# Reading a Nanobody Interface: Heavy-Metal-Associated Domain Protein

Target, a heavy-metal-associated domain-containing protein from Candidatus Woesearchaeota archaeon: MKTTITVKGTHCQSCAVLIKDICSEIPGVVRCDVDVKTGKTVIEHTGKLDLAKIKKEIESVGKYTVVV

Starting binder, a nanobody: QVKLQESGGGLVQPGESLTLSCAVSVRDGEIYVGGWYRQAPGKQREMVASISIGGRTNYLDSVKGRFTVSRDNTKNTVKLQMNSLKPEDTAIYYCNALIRDGDDLENYWGQGTQVTVSS

Here is the predicted structure of the unmutated complex.
Amino acid sequence: MKTTITVKGTHCQSCAVLIKDICSEIPGVVRCDVDVKTGKTVIEHTGKLDLAKIKKEIESVGKYTVVV
Amino acid sequence: QVKLQESGGGLVQPGESLTLSCAVSVRDGEIYVGGWYRQAPGKQREMVASISIGGRTNYLDSVKGRFTVSRDNTKNTVKLQMNSLKPEDTAIYYCNALIRDGDDLENYWGQGTQVTVSS
């Protein structure tokens, strides 16, 4: 299953790495792909994805805004 | 002031190994992502390897199994072990650190170190 979110505030490859790292710690996430230019984040997962937790974790580490 | 100091580059033969080291001087910040990029003549800079504050690593497909990135948070160093080097690995290698200091999350870059693998 794939779920797409947008993470605003990404400007660099290292930002994408950090977001991918946070995403990958969420239960059920298999893969997380972040487009540095647009902030488009495609999450491949099994089962129900806890979007509220993903949003909370990403926004807590910096000046990011997650649009679900 | 944040300062990144690279070392370990040089000229080697195919199949040999090199270890790149990046010493990060920072007083009150934390390295959230440390990594190595490279740029060969006429090509765009590309991420080679990264390691996050949680220890998760990422690698460029062409270096997987040959390169290993690691970090030592006590010494604020990021290392790249490069094994089985090939002529196509020839490039300037740059250390990069995404550092959080309070509300600030900023990238810092080293000056680059040349790695040359004889053809």
């Amino acid at each position: 299953m794939k779920t797409t979110i947008t993470v605003k505030g990404t400007h660099c490859q290292s930002c994408a790495v950090l977001i991918k790292d946070i995403c990958s710690e969420i239960p059920g996430v298999v893969r997380c792909d972040v487009d540095v230019k647009t902030g488009k984040t495609v999450i491949e997962h099994t089962g129900k994805l806890d979007l509220a937790k993903i949003k909370k974790e990403i926004e807590s580490v910096g000046k990011y805004t997650v649009v679900v | 002031q944040v300062k990144l100091q690279e070392s370990g580059g040089g000229l080697v033969q195919p199949g040999e190994s090199l270890t790149l080291s990046c010493a990060v001087s920072v007083r009150d910040g934390e390295i959230y992502v440390g990594g190595w990029y490279r740029q060969a003549p006429g090509k765009q800079r590309e991420m080679v390897a990264s390691i996050s504050i949680g220890g998760r690593t990422n690698y460029l497909d062409s270096v997987k199994g040959r390169f290993t990135v690691s970090r030592d948070n006590t010494k604020n160093t990021v290392k790249l072990q490069m094994n089985s080097l090939k002529p196509e690995d020839t490039a300037i290698y740059y250390c990069n650190a995404l550092i959080r200091d309070g509300d600030d999350l900023e990238n810092y870059w080293g000056q680059g170190t040349q790695v040359t693998v004889s053809s």

Residues are numbered sequentially along each chain shown. The binder sits on a target surface built from two helical stretches, Gln13 to Glu25 and Ser60 to Val61, and the loops around His11, Cys12 and Gly62 to Tyr64. Leu18 and Val17 offer greasy surface, Asp21 and Glu25 carry negative charge, and Lys63 carries positive charge.

In the starting design, the binder's CDR1 residues Tyr32 and Val33 lie against Leu18, and Val33 also meets Ser14 and Val17. In CDR2, Ser52 and Arg56 reach Asp21. In CDR3, Asn96, Leu98, Arg100 and Leu105 cover Ser14, Leu18, Ser60, Val61 and Tyr64. Framework residues Tyr37 and Met47 rest on Gln13.

Both the structures and the binding outcomes here are computed estimates; nothing has been measured.

Each mutant is compared with the template, meaning the best design so far.

## 1. Y32H and R56T

In the template, the binder's Tyr32 (CDR1) rests on target Leu18, while Arg56 (CDR2) contacts Asp21 and Ser24 and hydrogen-bonds to Ser24. What would you expect if Y32H and R56T were made together and tested against the target?

Expect weaker binding, probably; the template stays. The model doesn't settle on a reliable placement for either new side chain. One likely reason is that threonine is short and uncharged, so it cannot replace arginine's attraction to Asp21, though the pair leaves each change's share unknown.

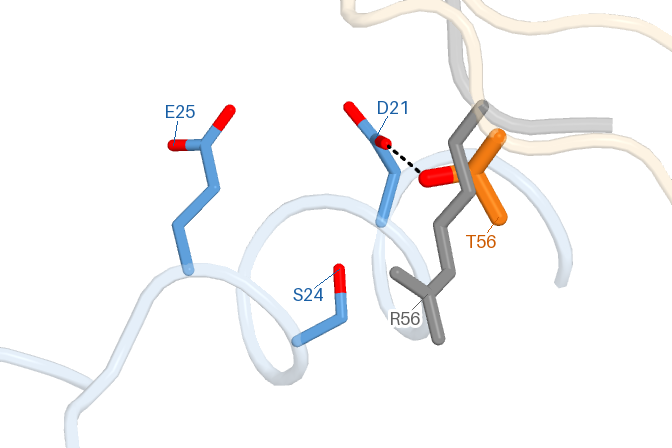
Close-up of R56T with target residues Asp21, Ser24 and Glu25; the old side chain is gray, the new one orange and the target blue. Each close-up shows one of several predicted models, with close polar atoms joined by dashes; the text follows the consensus of the predictions, so the two can differ.

## 2. S52N and N107W

Ser52 (CDR2) hydrogen-bonds to target Asp21 and packs against it. Asn107 (CDR3) makes only slight contact with Cys12 and Ser14. How does binding shift, if at all, when S52N and N107W are combined?

It is predicted to shift downward, and the template is kept. Neither new residue has a dependable modelled position, so there are no new contacts to read. Tryptophan is far bulkier than asparagine and may crowd the surface near Cys12, but the asparagine at 52 could equally contribute.

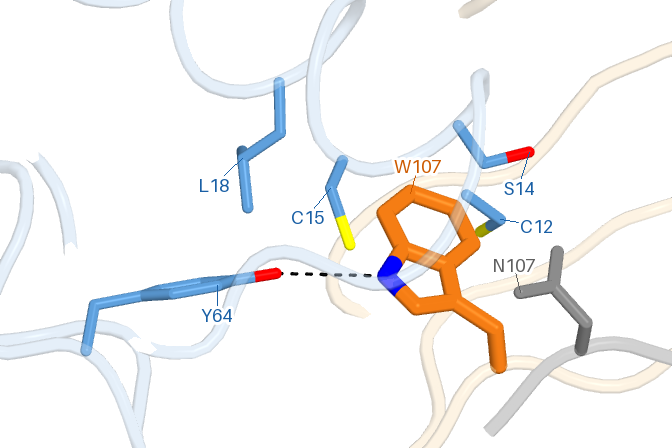
Close-up of N107W beside target residues Cys12, Ser14, Cys15, Leu18 and Tyr64.

## 3. V33A and S52G

Val33 (CDR1) nestles against target Ser14, Val17 and Leu18, and Ser52 again holds Asp21 through a hydrogen bond and packing. Say what V33A with S52G does to the interaction with the target.

It loosens the interaction, by prediction, so the template is unchanged. The new contacts can't be modelled with confidence. Both replacements are smaller, and glycine has no side chain to offer Asp21, so lost contact is a plausible cause. The pair does not show which loss matters more.

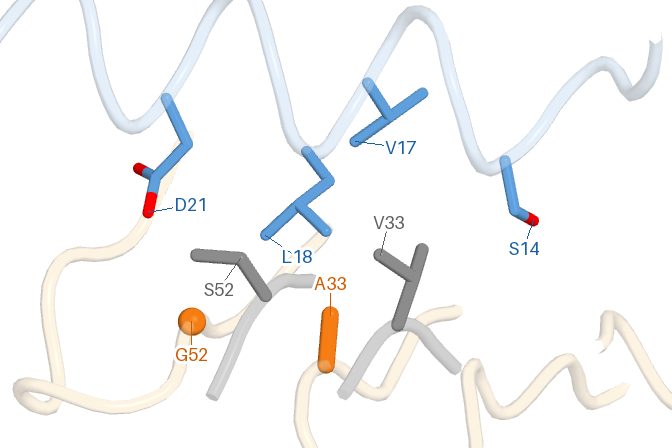
Close-up of V33A and S52G with target residues Ser14, Val17, Leu18 and Asp21.

## 4. Y32M and S52T

The same two loops change again: Tyr32 packs on target Leu18, and Ser52 bonds to and packs on Asp21. Is the mutant carrying Y32M and S52T a poorer binder of the target than the template?

No, it is predicted to be a better binder, and it becomes the new template. Met32 still lies on Leu18, and Thr52 keeps both the hydrogen bond and the packing with Asp21. Methionine's greasy chain may suit Leu18 well, but the listed contacts are the same in kind, so they don't really explain the gain or divide it between the changes.

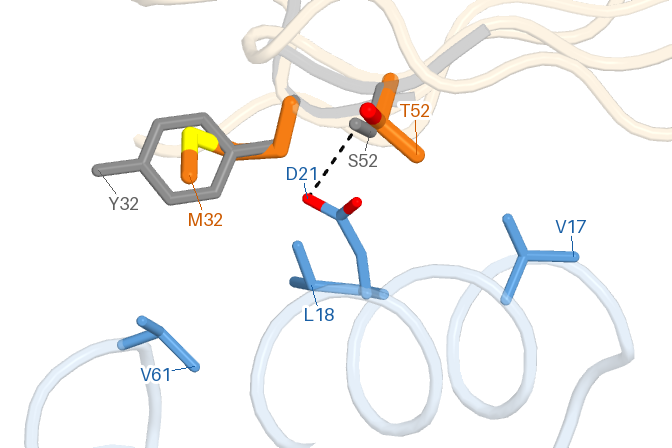
Close-up of S52T and Y32M with target residues Val17, Leu18, Asp21 and Val61.

## 5. V33S and S50W

Val33 still packs on target Ser14, Val17 and Leu18. Ser50 (CDR2) lies at the edge of Val17 with little contact. What would you expect if V33S and S50W were introduced together?

Expect much weaker binding, likely; the template stands. No trustworthy arrangement emerges for either new side chain. Serine is polar where valine offered a greasy surface to Val17 and Leu18, which probably hurts, although the large tryptophan at 50 may also be to blame.

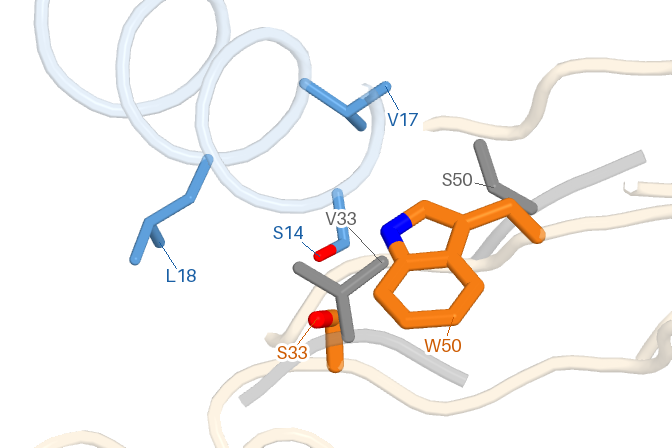
Close-up of V33S and S50W against target residues Ser14, Val17 and Leu18.

## 6. T52V and G54R

Thr52 hydrogen-bonds to target Asp21 and packs on it. Gly54, nearby in CDR2, has no steady contact with the target. How does binding shift with T52V and G54R?

It shifts upward, according to the prediction, and this mutant becomes the template. Val52 still packs on Asp21 but gives up the hydrogen bond, while Arg54 forms a salt bridge with the same aspartate. The new pairing of opposite charges probably more than repays the lost bond, though the two changes are not tested apart.

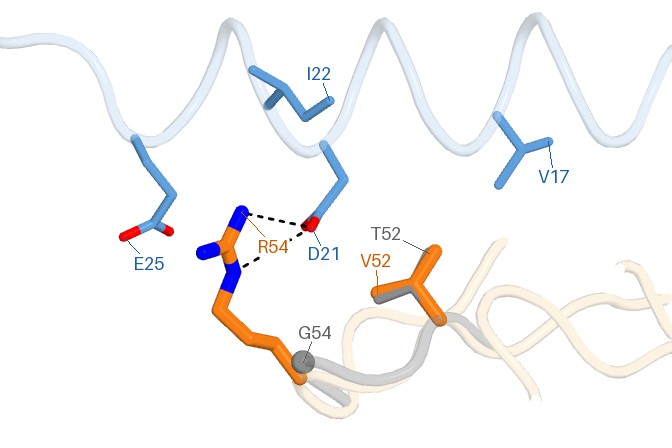
Close-up of T52V and G54R near target residues Val17, Asp21, Ile22 and Glu25.

## 7. R54Q and R56L

In this template, both Arg54 and Arg56 form salt bridges with target Asp21. Say what replacing them through R54Q and R56L does to the interaction.

It is predicted to loosen the interaction, so both arginines remain. Gln54 hydrogen-bonds to Glu25, Leu56 packs on Asp21, and the unchanged Val52 now also packs on Val17. These contacts do not seem to make up for removing two positive charges from beside an aspartate.

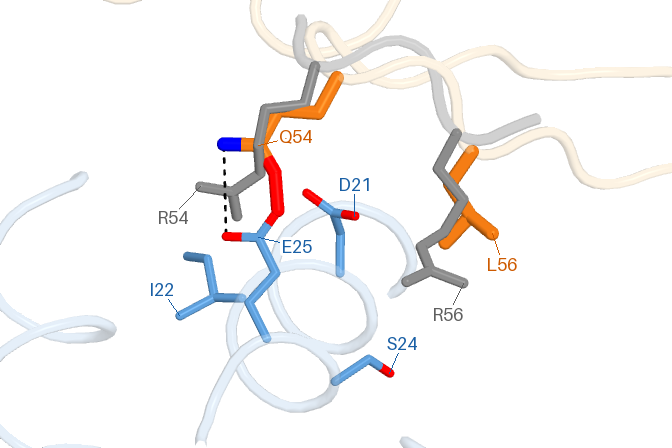
Close-up of R56L and R54Q with target residues Asp21, Ile22, Ser24 and Glu25.

## 8. V52R and R56H

Val52 packs on target Asp21, and Arg56 pairs with it through a salt bridge. Is the mutant with V52R and R56H a poorer binder than the template?

Yes, a much poorer binder, by prediction, and the template is retained. The model gives no dependable position for Arg52 or His56. Arginine at 52 is much larger than valine and may not fit where the small residue sat; the simultaneous loss of Arg56 keeps the cause uncertain.

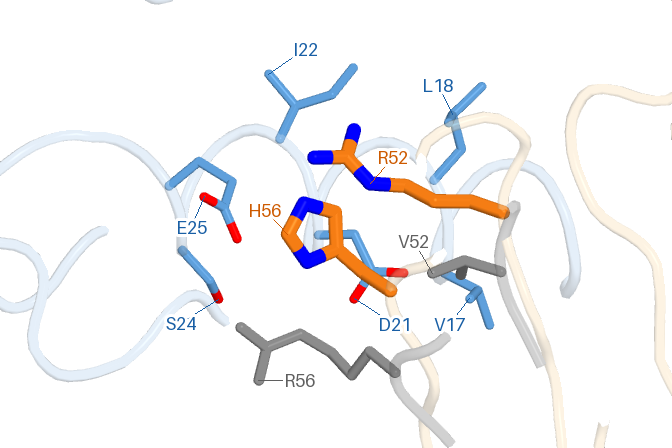
Close-up of V52R and R56H with target residues Val17, Leu18, Asp21, Ile22, Ser24 and Glu25.

## 9. D103S

Asp103 (CDR3) lies near target Gly62 and Lys63 but makes only marginal contact. What would you expect if it were changed to serine?

Expect roughly unchanged binding; the template is not replaced. Ser103 makes the same marginal contact, and the neighboring binder residue Asp104 now forms a salt bridge with Lys63. That neighbor may offset the charge lost at 103.

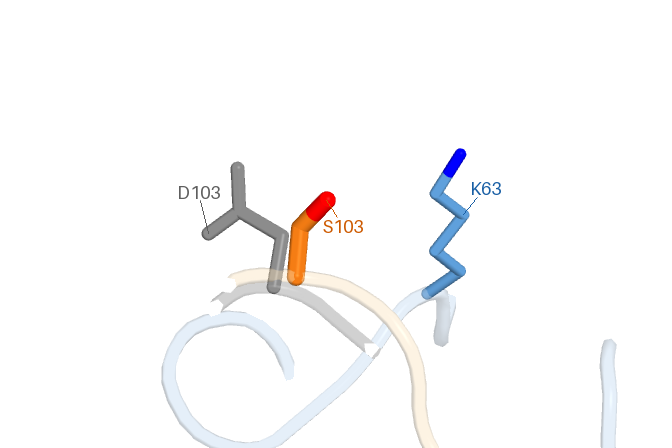
Close-up of D103S beside target residue Lys63.

## 10. L98T and R100I

Leu98 (CDR3) packs on target Ser14 and Leu18, and Arg100, also in CDR3, packs on Val61. How does binding shift when L98T and R100I arrive together?

It shifts sharply downward in the prediction, and the template holds. Neither replacement settles into a reliable modelled contact. Threonine is smaller and more polar than leucine, so it probably covers Leu18 less well, but the pair does not reveal how much the loss of Arg100 adds.

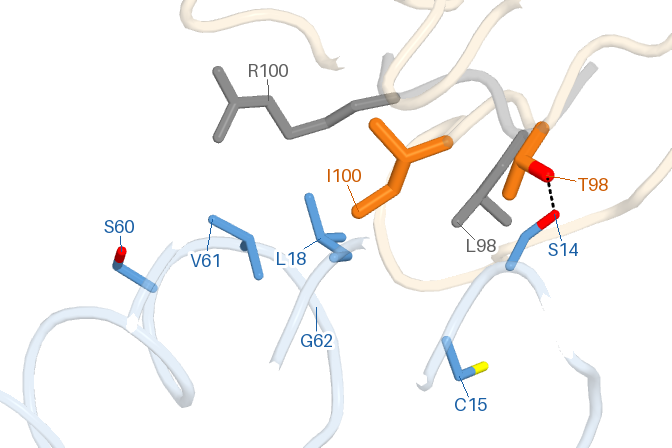
Close-up of L98T and R100I with target residues Ser14, Cys15, Leu18, Ser60, Val61 and Gly62.

## 11. V33N and R54L

Val33 packs on target Ser14 and Leu18, and Arg54 holds its salt bridge with Asp21. Say what V33N and R54L do to the interaction.

They loosen it greatly, by prediction, and neither is carried forward. The new side chains have no confident placement. Asparagine brings polarity to a greasy contact while leucine removes a charge that faces an aspartate; either could be costly, and the mutant cannot separate them.

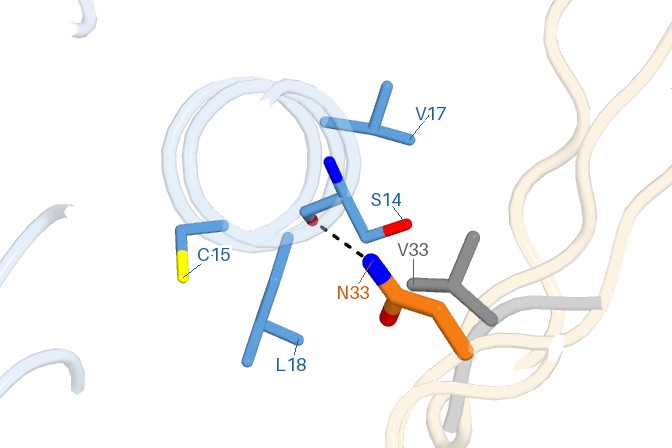
Close-up of V33N with target residues Ser14, Cys15, Val17 and Leu18.

## 12. N107D

Asn107 (CDR3) packs on target Cys12. Aspartate is nearly the same size but carries a negative charge. Is the N107D mutant a poorer binder than the template?

No, it is predicted to be a far better binder, and it becomes the template. Asp107 still packs on Cys12. Elsewhere, the backbone of binder Leu105 gains a hydrogen bond to His11, while Tyr37 loses its bond to Ser14. This is a single change, so the gain belongs to it, but one bond gained and one lost do not explain its size.

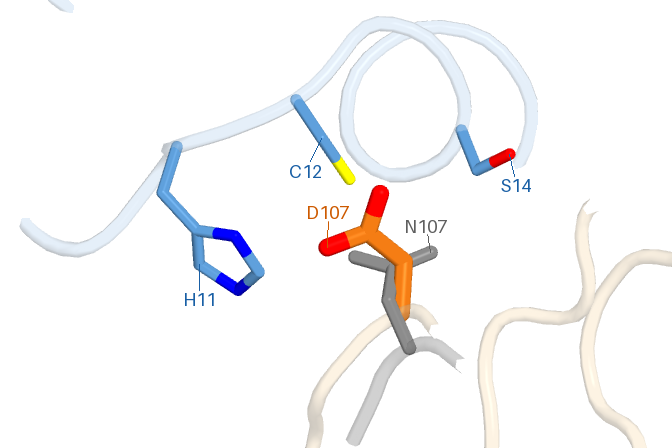
Close-up of N107D with target residues His11, Cys12 and Ser14.

## 13. L105E

Leu105 (CDR3) packs on target Gly62 and Tyr64, and its backbone hydrogen-bonds to His11. What would you expect from L105E?

Expect much weaker binding, probably; leucine stays in the template. Glu105 hydrogen-bonds to Tyr64 and packs on it, but the contacts with Gly62 and His11 disappear. Arg56 also picks up packing on Asp21. A charged side chain is likely a poor substitute for a greasy one here, even with a new hydrogen bond.

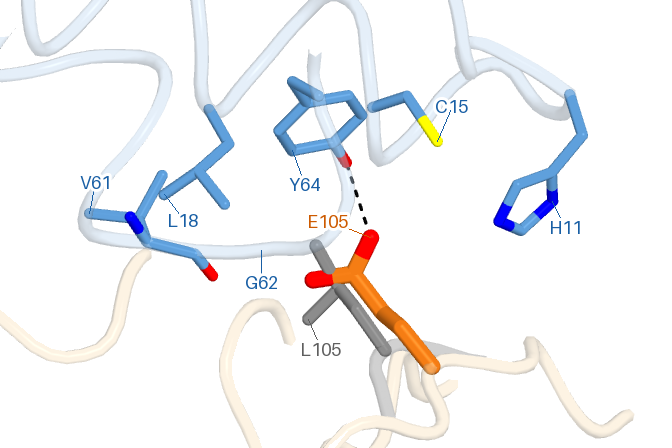
Close-up of L105E with target residues His11, Cys15, Leu18, Val61, Gly62 and Tyr64.

## 14. D103S

The same change as before is now made in the newer template, where Asp103 packs on target Lys63. How does binding shift this time?

It doesn't shift appreciably, by prediction, and the template stays. Ser103 only grazes Lys63, while Arg56 gains packing on Asp21. The contact at 103 therefore appears to contribute little, in either template.

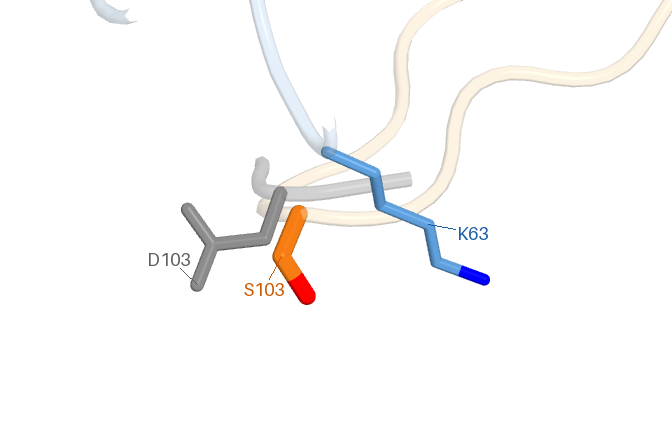
Close-up of D103S near target residue Lys63 in the newer template.

## 15. R54I

Arg54 (CDR2) forms a salt bridge with target Asp21. Say what happens to the interaction when R54I is the only change.

It loosens greatly, the prediction says, so arginine is kept. Ile54 has only faint contact with Asp21 and Glu25. Isoleucine has no charge to pair with the aspartate, which is the likely reason, and here no second change clouds the reading.

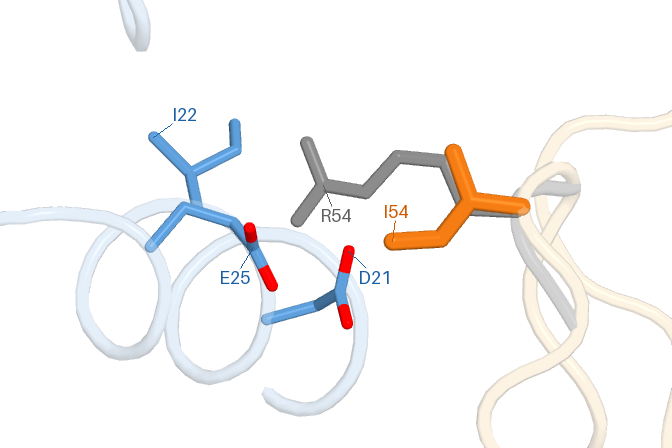
Close-up of R54I with target residues Asp21, Ile22 and Glu25.

## 16. V33I

Val33 (CDR1) packs on target Ser14, Val17 and Leu18. Isoleucine is just as greasy and only slightly larger. Is the V33I mutant a poorer binder than the template?

Yes, a far poorer binder, as modelled, and valine remains. Ile33 has no dependable placement. Because greasiness is preserved, the added bulk is the likelier problem, which suggests a close fit at this position.

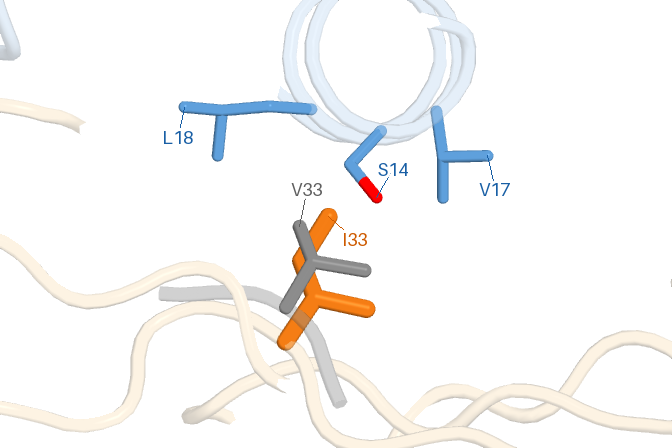
Close-up of V33I with target residues Ser14, Val17 and Leu18.

## 17. V52H and R54K

Val52 packs on target Asp21, and Arg54 forms a salt bridge with it. Lysine would keep the positive charge at 54. What would you expect from V52H with R54K?

Expect much weaker binding, likely; the template is unchanged. The model finds no reliable position for either residue. Histidine is bulkier and more polar than valine, which may disturb position 52, but the lysine could also matter, and the pair leaves this open.

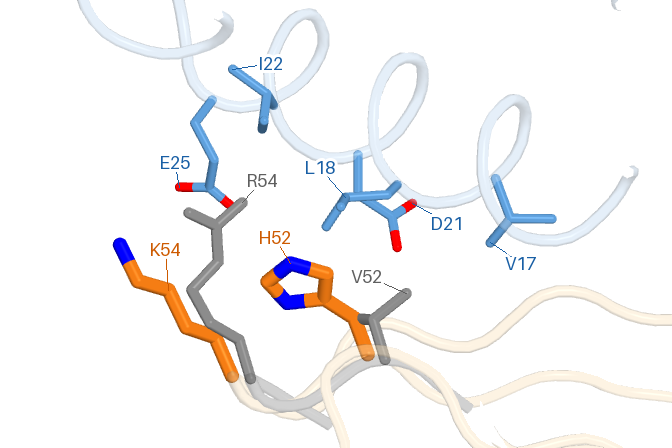
Close-up of V52H and R54K with target residues Val17, Leu18, Asp21, Ile22 and Glu25.

## The best design

The overall best is the template established by N107D. It differs from the start by Y32M, S52V (reached through threonine), G54R and N107D, and is predicted to bind far more strongly.

Best design: QVKLQESGGGLVQPGESLTLSCAVSVRDGEIMVGGWYRQAPGKQREMVASIVIRGRTNYLDSVKGRFTVSRDNTKNTVKLQMNSLKPEDTAIYYCNALIRDGDDLEDYWGQGTQVTVSS

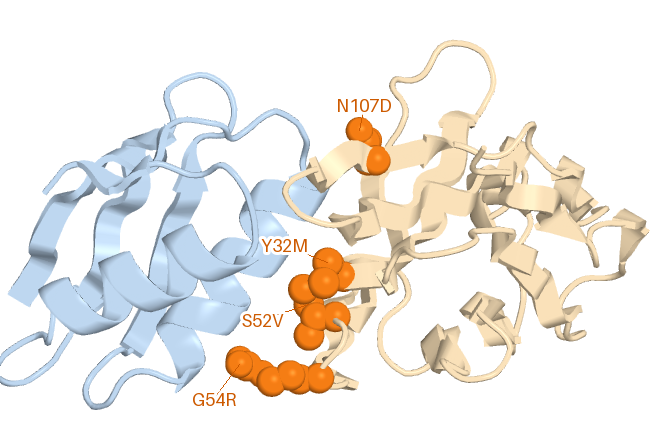
The whole complex, with the target pale blue, the binder pale orange and the side chains that differ from the start shown as orange spheres.

## What does this target want from a binder?

Around target Val17 and Leu18, the predictions favor compact, greasy contact. Valine at binder position 33 outperforms every alternative tried; isoleucine alone is clearly costly, while alanine, serine and asparagine fail only in company. Methionine at 32 and leucine at 98 fit the same pattern, though their evidence comes from paired changes.

Around Asp21, the predictions favor positive charge. Arg54 has the firmest support, since isoleucine alone is much worse. Arg56 probably helps too, but it is never tested by itself. Position 52 seems to suit a small side chain such as threonine or valine; the mutants with asparagine, glycine, arginine or histidine there all fare worse, always alongside another change.

Near the loops, leucine at 105 is favored against Gly62 and Tyr64, and glutamate is best avoided. Aspartate at 107, beside Cys12, brings the largest gain credited to a single change, for reasons the contacts leave unclear. Position 103 tolerates aspartate or serine, so it is a place for freedom rather than effort.